# Reading side-chain substitutions in a minibinder against inorganic diphosphatase

The starting design was a 93-residue minibinder, modelled with its first and fourth helices against inorganic diphosphatase. All structures and binding effects described here were predicted by computation, and none was measured in a laboratory.

Target sequence: MQEFTDAKTFLGKMVHIKIDRPKGSSHPKSPDLIYKVNYGYVPDVKAPDGDELDAYLLGVDKPVEEFVGVCIAVIHRTNDNDDKLIIVPEGKEYSDEEIRELTYFQEQYFKSEIIRK

Starting design: QSQQQRRARERRRELARRLVALVRDILRDARAAGDREAIAKAEEYLREYERAAREGTPLGPMTPEQEEFFAKNAKRSEKELVKMLFAQMRALQ

Helix 1 lay along the target loop containing Lys29, Ser30 and Asp32. Helix 4 ran from the target's acidic Asp20, Glu52 and Asp54, past its basic Arg77 and Lys84, to its Leu33, Tyr109 and Phe110. Each mutant was made from and compared with the reference, meaning the best design so far, initially the starting design.

## 1. Glutamine 88 to arginine

Binder Gln88, on helix 4, rested against target Tyr109. Predicted affinity was about the same with arginine, and the reference stayed. Arg88 kept the ring contact and formed a salt bridge with target Asp32, whose benefit may have been offset by the cost of drawing charges out of water.

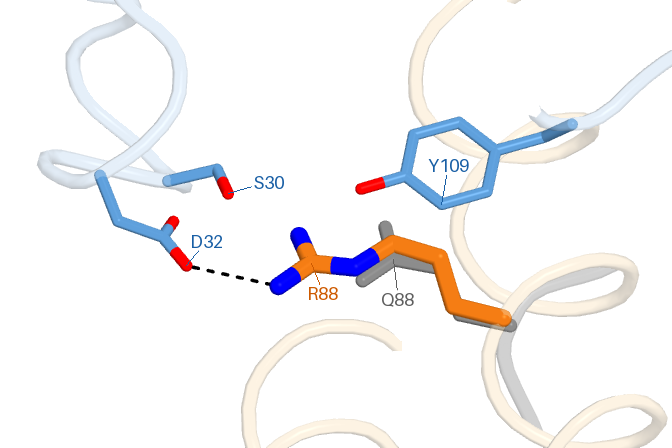
Glutamine 88 to arginine, with the old side chain gray, the new one orange, and target Ser30, Asp32 and Tyr109 blue. Here and below, any dashes link polar atoms that lie close in one sampled model; a bond that most other predictions lack is treated as absent in the text.

## 2. Serine 77 to proline

On helix 4, binder Ser77 hydrogen-bonded to target Arg21 and made a backbone hydrogen bond to target His27. The calculation was essentially indifferent to proline, which was not adopted. Pro77 lost those bonds but packed against Arg21, perhaps a roughly even trade.

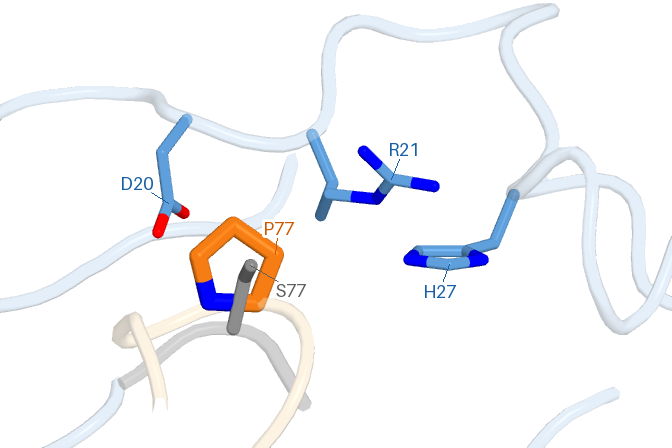
Serine 77 to proline, beside target Asp20, Arg21 and His27.

## 3. Glutamate 80 to tyrosine

Binder Glu80, on helix 4, formed salt bridges with target Arg77 and Lys84 and touched Gln106, close to the target's like-charged Asp54, Asp82 and Glu107. Tyrosine was disfavored by the calculation. The mutant could not be placed reliably, so its contacts are unknown, although a bulky neutral ring would be a poor replacement in a salt bridge.

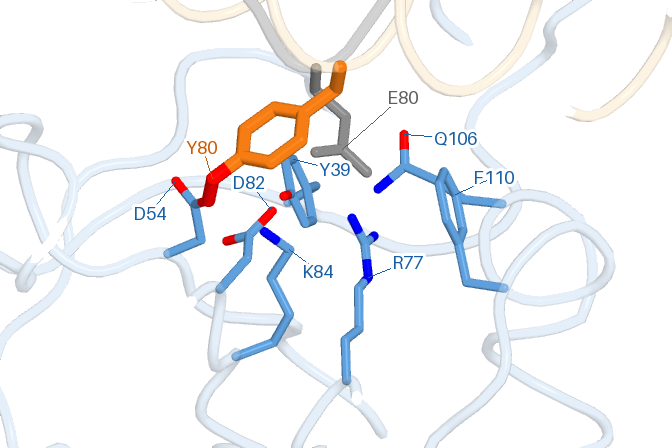
Glutamate 80 to tyrosine, among target Asp54, Arg77, Asp82 and Lys84.

## 4. Methionine 84 to glutamate

Further along helix 4, binder Met84 lay against target Leu33, Gln106, Tyr109 and Phe110. Predicted affinity was lower with glutamate. No dependable model of the complex emerged, but putting a charge on this largely nonpolar patch was probably costly.

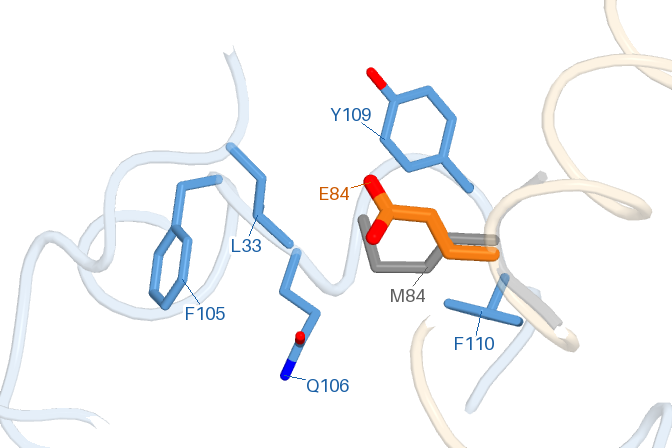
Methionine 84 to glutamate, with target Leu33, Tyr109 and Phe110.

## 5. Methionine 84 to isoleucine

The same methionine, on the patch around target Tyr109 and Phe110, was changed to isoleucine. This substitution was computed to be favorable, and the mutant became the reference. Ile84 touched target Gln106, Tyr109 and Phe110, while binder Ala87 came against Tyr109. Isoleucine branches at its beta carbon and is less flexible than methionine, so it may have given up less freedom on packing.

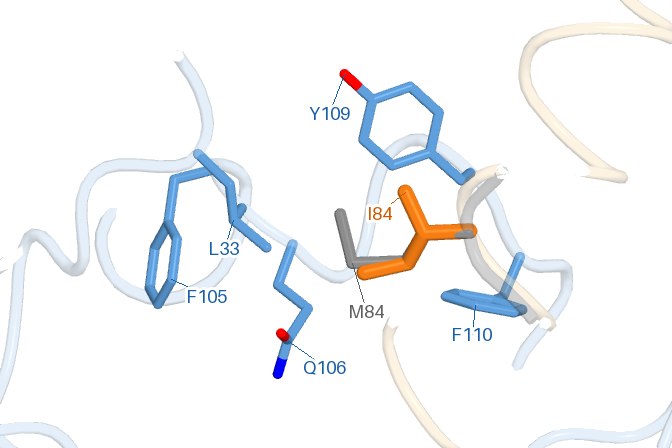
Methionine 84 to isoleucine, with target Leu33, Gln106, Tyr109 and Phe110.

## 6. Glutamate 80 to isoleucine

Binder Glu80 still paired with target Arg77 and Lys84. With isoleucine in its place, predicted affinity was lower. Ile80 only grazed target Tyr39, Asp54 and Gln106, suggesting that the salt bridges had been surrendered for very little packing.

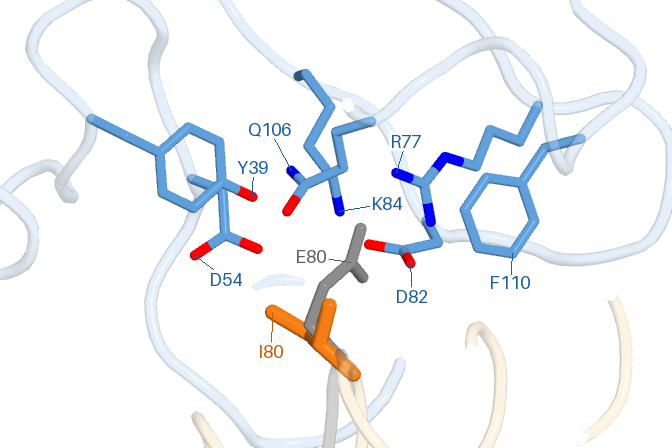
Glutamate 80 to isoleucine, among target Tyr39, Asp54, Arg77, Lys84 and Gln106.

## 7. Serine 77 to threonine

Binder Ser77 had its hydrogen bonds to target Arg21 and His27. The calculation favored threonine, which joined Ile84 in the reference. Thr77 preserved the bonds and also packed against Arg21, while neighboring binder Arg76 gained a hydrogen bond to the backbone of target Gly40. Threonine's methyl group likely supplied packing, as proline's ring had, but without sacrificing the hydroxyl.

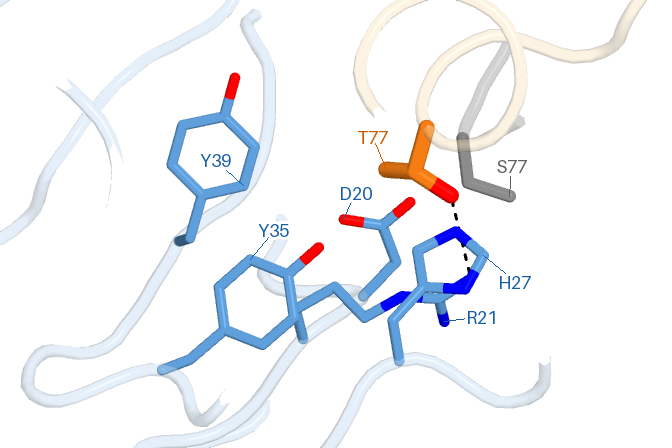
Serine 77 to threonine, near target Arg21, His27, Tyr35 and Tyr39.

## 8. Isoleucine 84 to glutamate

In this reference, binder Ile84 contacted target Leu33, Tyr109 and Phe110. Predicted affinity was far lower with glutamate. Glu84 touched only Phe110, and target Tyr109 lost its contact with binder Ala87 and its hydrogen bond with binder Gln88. As in mutant 4, a carboxylate seemed ill suited to a surface offering little to replace its surrounding water.

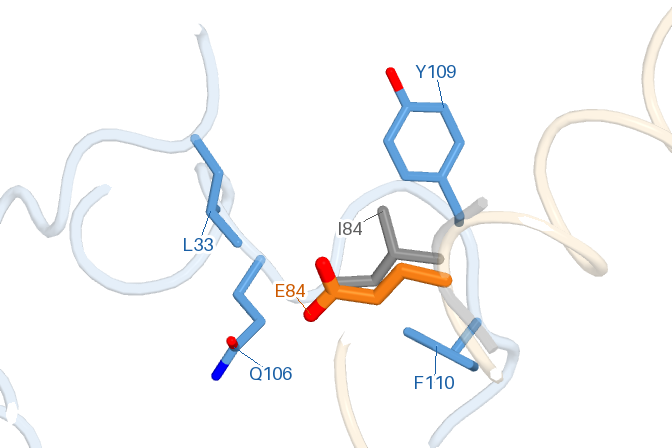
Isoleucine 84 to glutamate, beside target Leu33, Tyr109 and Phe110.

## 9. Isoleucine 84 to leucine

Binder Ile84, against target Leu33, Tyr109 and Phe110, was exchanged for its isomer. The substitution was computed to be unfavorable. Leu84 kept the aromatic contacts but touched target Gln106 instead of Leu33, and binder Gln88 lost its hydrogen bond to Tyr109. Since the isomers are similarly hydrophobic, the position of the branch probably mattered.

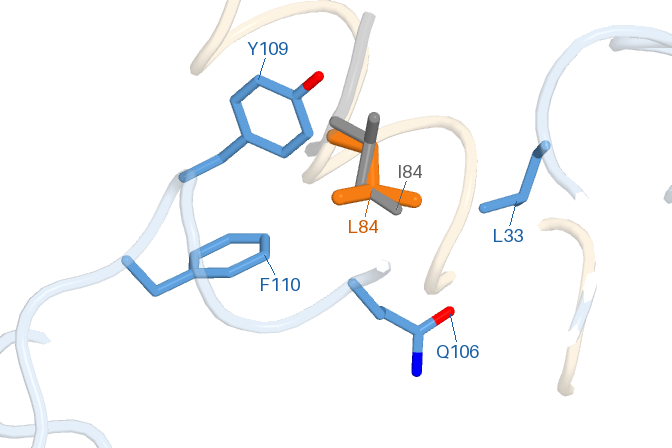
Isoleucine 84 to leucine, with target Leu33, Gln106, Tyr109 and Phe110.

## 10. Isoleucine 84 to methionine

This substitution returned binder Ile84, on the same nonpolar patch, to the starting residue. It was disfavored by the calculation, in agreement with mutant 5. Met84 reached all of isoleucine's partners plus target Gln106, yet the hydrogen bond from binder Gln88 again disappeared. A compact shape that accommodated its neighbors apparently counted for more than wider reach.

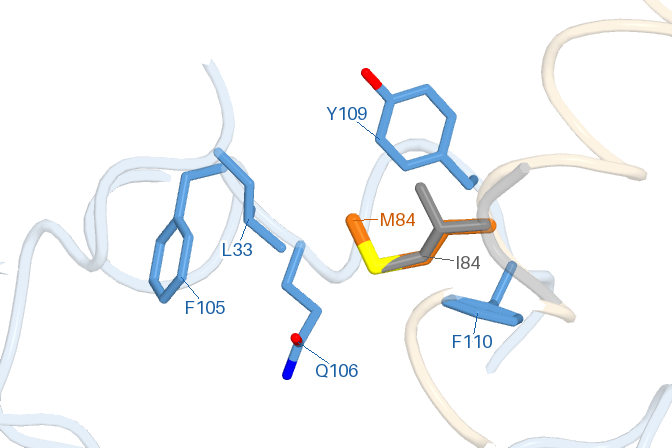
Isoleucine 84 to methionine, near target Leu33, Gln106, Tyr109 and Phe110.

## 11. Glutamate 80 to aspartate

Binder Glu80 bridged to target Arg77 and Lys84 and leaned on Gln106. Predicted affinity was higher with aspartate, which was carried forward with Thr77 and Ile84. Binder Asp80 kept the salt bridges and touched target Phe110 in place of Gln106. It remained near target Asp54 and Asp82, so the shorter side chain may have helped by positioning its charge better, without escaping those acids.

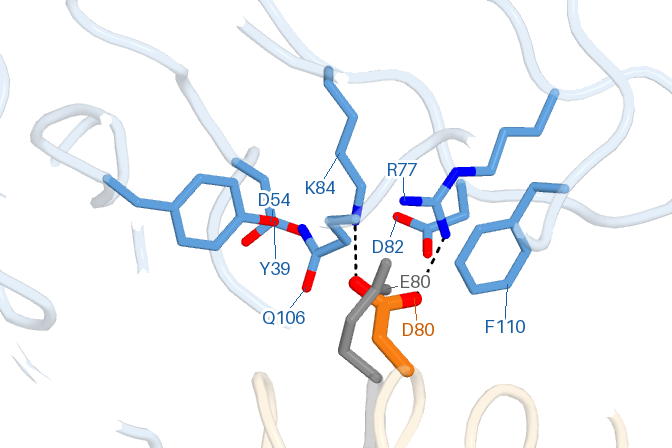
Glutamate 80 to aspartate, among target Arg77, Lys84, Gln106 and Phe110.

## 12. Glutamine 88 to asparagine

Binder Gln88 both hydrogen-bonded to target Tyr109 and lay against it. Asparagine was strongly disfavored by the calculation. Asn88 scarcely met the tyrosine, and binder Ile84 lost contact with target Leu33. The amide was retained, but a side chain one carbon shorter probably could not deliver it to its partner.

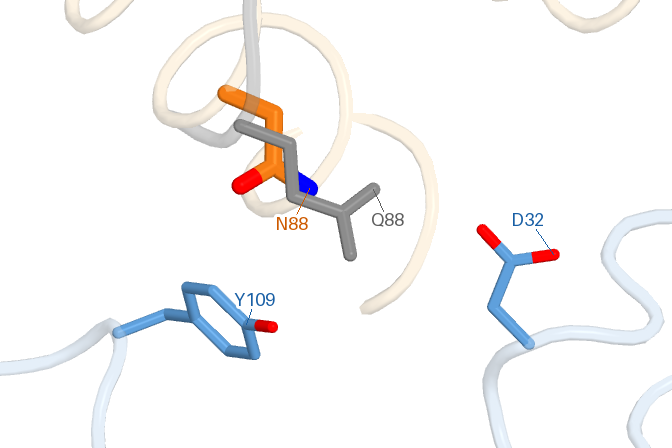
Glutamine 88 to asparagine, with target Asp32 and Tyr109.

## 13. Arginine 76 to asparagine

Binder Arg76, on helix 4, formed salt bridges with target Asp20 and Asp54, bonded to the target's Gly40 backbone, and lay against its Tyr41, Asp51 and Asp54. Asparagine gave a much lower predicted affinity. Asn76 retained only the Asp51 contact, and binder Thr77 lost its bond to target Arg21. This acidic region likely called for the length and positive charge that asparagine lacks.

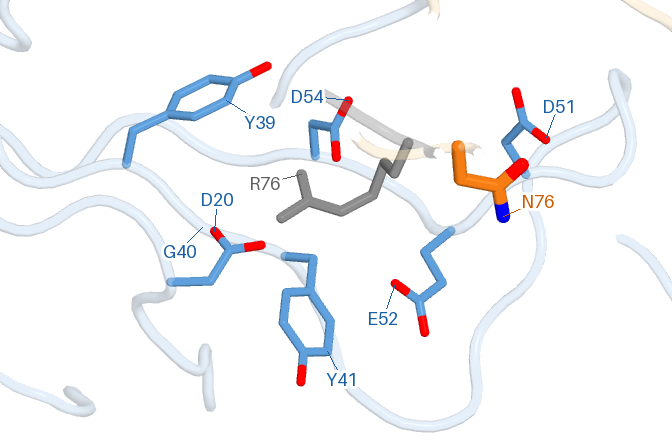
Arginine 76 to asparagine, among target Asp20, Gly40, Tyr41, Asp51 and Asp54.

## 14. Glutamine 88 to valine

Valine replaced binder Gln88, the packing and hydrogen-bonding partner of target Tyr109. The change was computed to be unfavorable. Val88 still rested on the tyrosine but had no side-chain group able to hydrogen-bond. The surviving packing may explain why it fared less badly than asparagine.

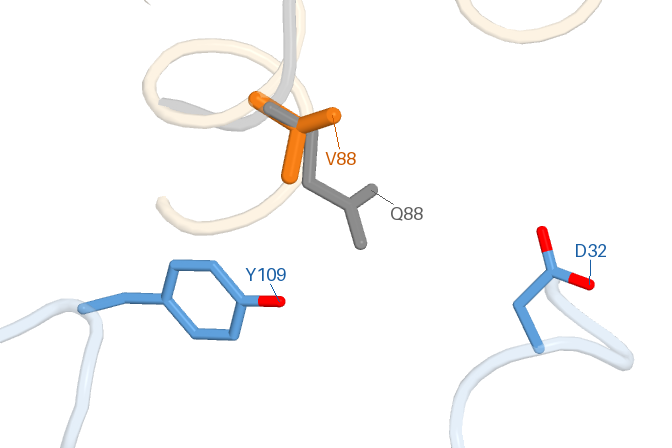
Glutamine 88 to valine, beside target Asp32 and Tyr109.

## 15. Arginine 11 to lysine

On helix 1, binder Arg11 formed a salt bridge with target Asp32. Predicted affinity was lower for the lysine mutant. Lys11 made the same bridge, so the local contacts do not explain the result. Arginine's broad guanidinium group may pair better with a carboxylate, or lost packing elsewhere, including binder Ile84 against target Leu33, may have contributed.

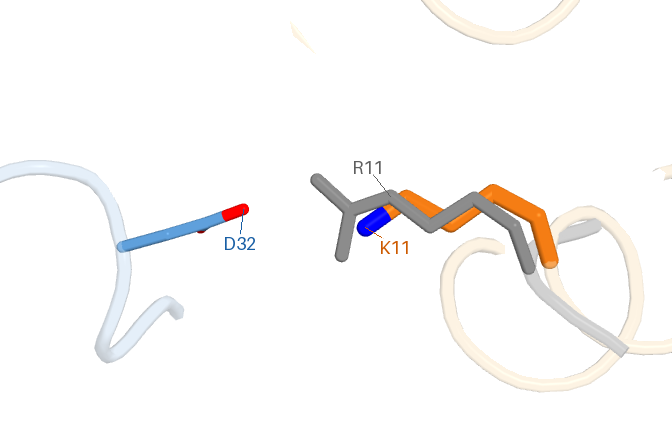
Arginine 11 to lysine, with target Asp32.

## 16. Arginine 76 to glutamine and lysine 83 to valine

Binder Arg76 engaged the acidic region around target Asp20 and Asp54, while binder Lys83 touched target Phe110 and formed a salt bridge with the target's Asp80. Together, these helix 4 substitutions were computed to be highly unfavorable. The mutant's placement was too uncertain to read contacts from. Removing positive charges that faced acids was a plausible cause, consistent with mutant 13, but neither substitution's share could be separated.

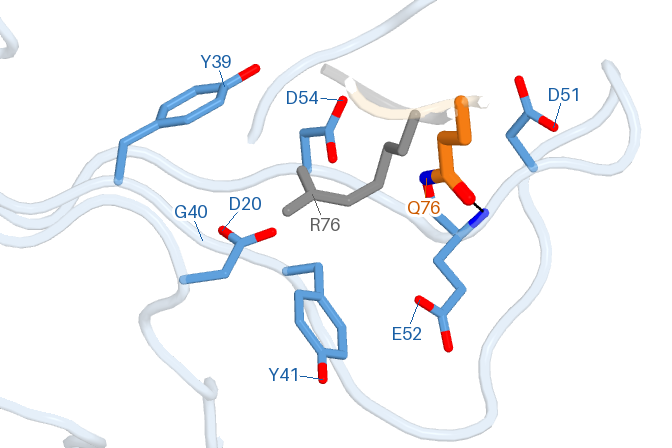
Arginine 76 to glutamine, among target Asp20, Tyr41, Asp51 and Asp54.

## 17. Arginine 18 to tyrosine and leucine 22 to isoleucine

On helix 1, binder Arg18 lay against target Ser30 and Pro31, with a hydrogen bond to Ser30 and a salt bridge to Asp32. Binder Leu22 touched target Lys29. The pair of substitutions was favored by the calculation, and both entered the reference. Tyr18 kept the packing without the polar bonds, and Ile22 still met Lys29. An aromatic ring can sit well against proline, but the contacts did not clearly explain the gain, and neither substitution was tested alone.

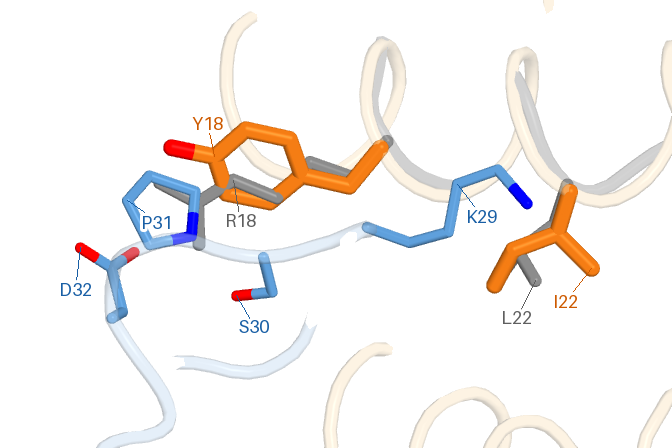
Arginine 18 to tyrosine and leucine 22 to isoleucine, along target Lys29, Ser30, Pro31 and Asp32.

## 18. Aspartate 25 to tryptophan

Binder Asp25, on helix 1, formed a salt bridge with target Lys29. Tryptophan lowered the predicted affinity and was not kept. Trp25 lay against the lysine, while binder Ala21 lost its own contact there. The large ring probably failed to repay the lost charge pairing.

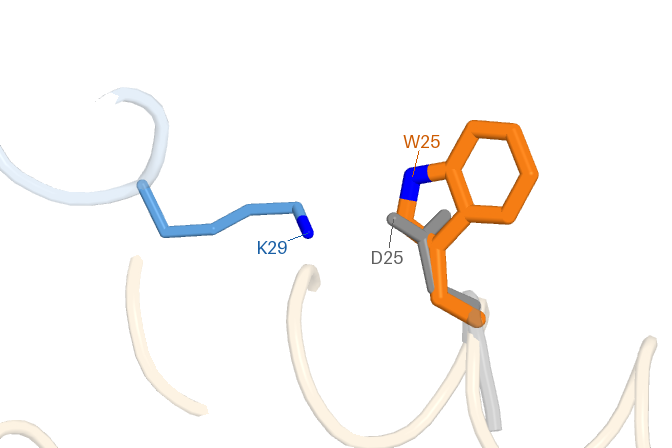
Aspartate 25 to tryptophan, beside target Lys29.

## The best design and what the target favors

Mutant 17 was the best overall, with a predicted affinity far higher than the starting design's and a confidently modelled interface. It combined arginine 18 to tyrosine, leucine 22 to isoleucine, serine 77 to threonine, glutamate 80 to aspartate and methionine 84 to isoleucine.

Final design: QSQQQRRARERRRELARYLVAIVRDILRDARAAGDREAIAKAEEYLREYERAAREGTPLGPMTPEQEEFFAKNAKRTEKDLVKILFAQMRALQ

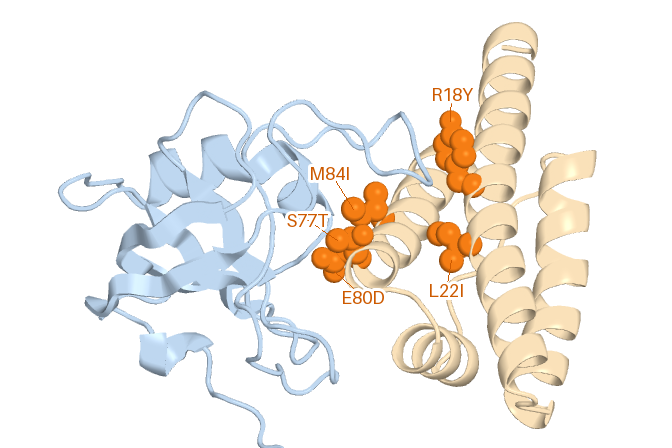
The whole final complex, with the target pale blue, the binder pale orange, and side chains that differ from the start as orange spheres.

On binder helix 4, the predictions favor a long, positive arginine at 76 for target Asp20 and Asp54, and threonine at 77 for hydrogen bonding to target Arg21 and His27. Binder position 80 does best with a short acid facing target Arg77 and Lys84. Position 84 suits a nonpolar, beta-branched isoleucine against target Leu33, Tyr109 and Phe110. Position 88 calls for a polar side chain long enough to lie along target Tyr109, with glutamine retained and arginine comparable in the starting design.

On binder helix 1, the predictions favor Arg11 opposite target Asp32, Asp25 opposite target Lys29, and the combination of Tyr18 and Ile22 along that same loop.

The calculations argue against neutral amides at binder position 76, uncharged hydrophobic or aromatic residues at 80, glutamate at 84, short side chains at 88 and tryptophan at 25. Even lysine at 11 and leucine or methionine at 84 were disfavored, suggesting that this target selects for side-chain shape and reach as well as charge and polarity.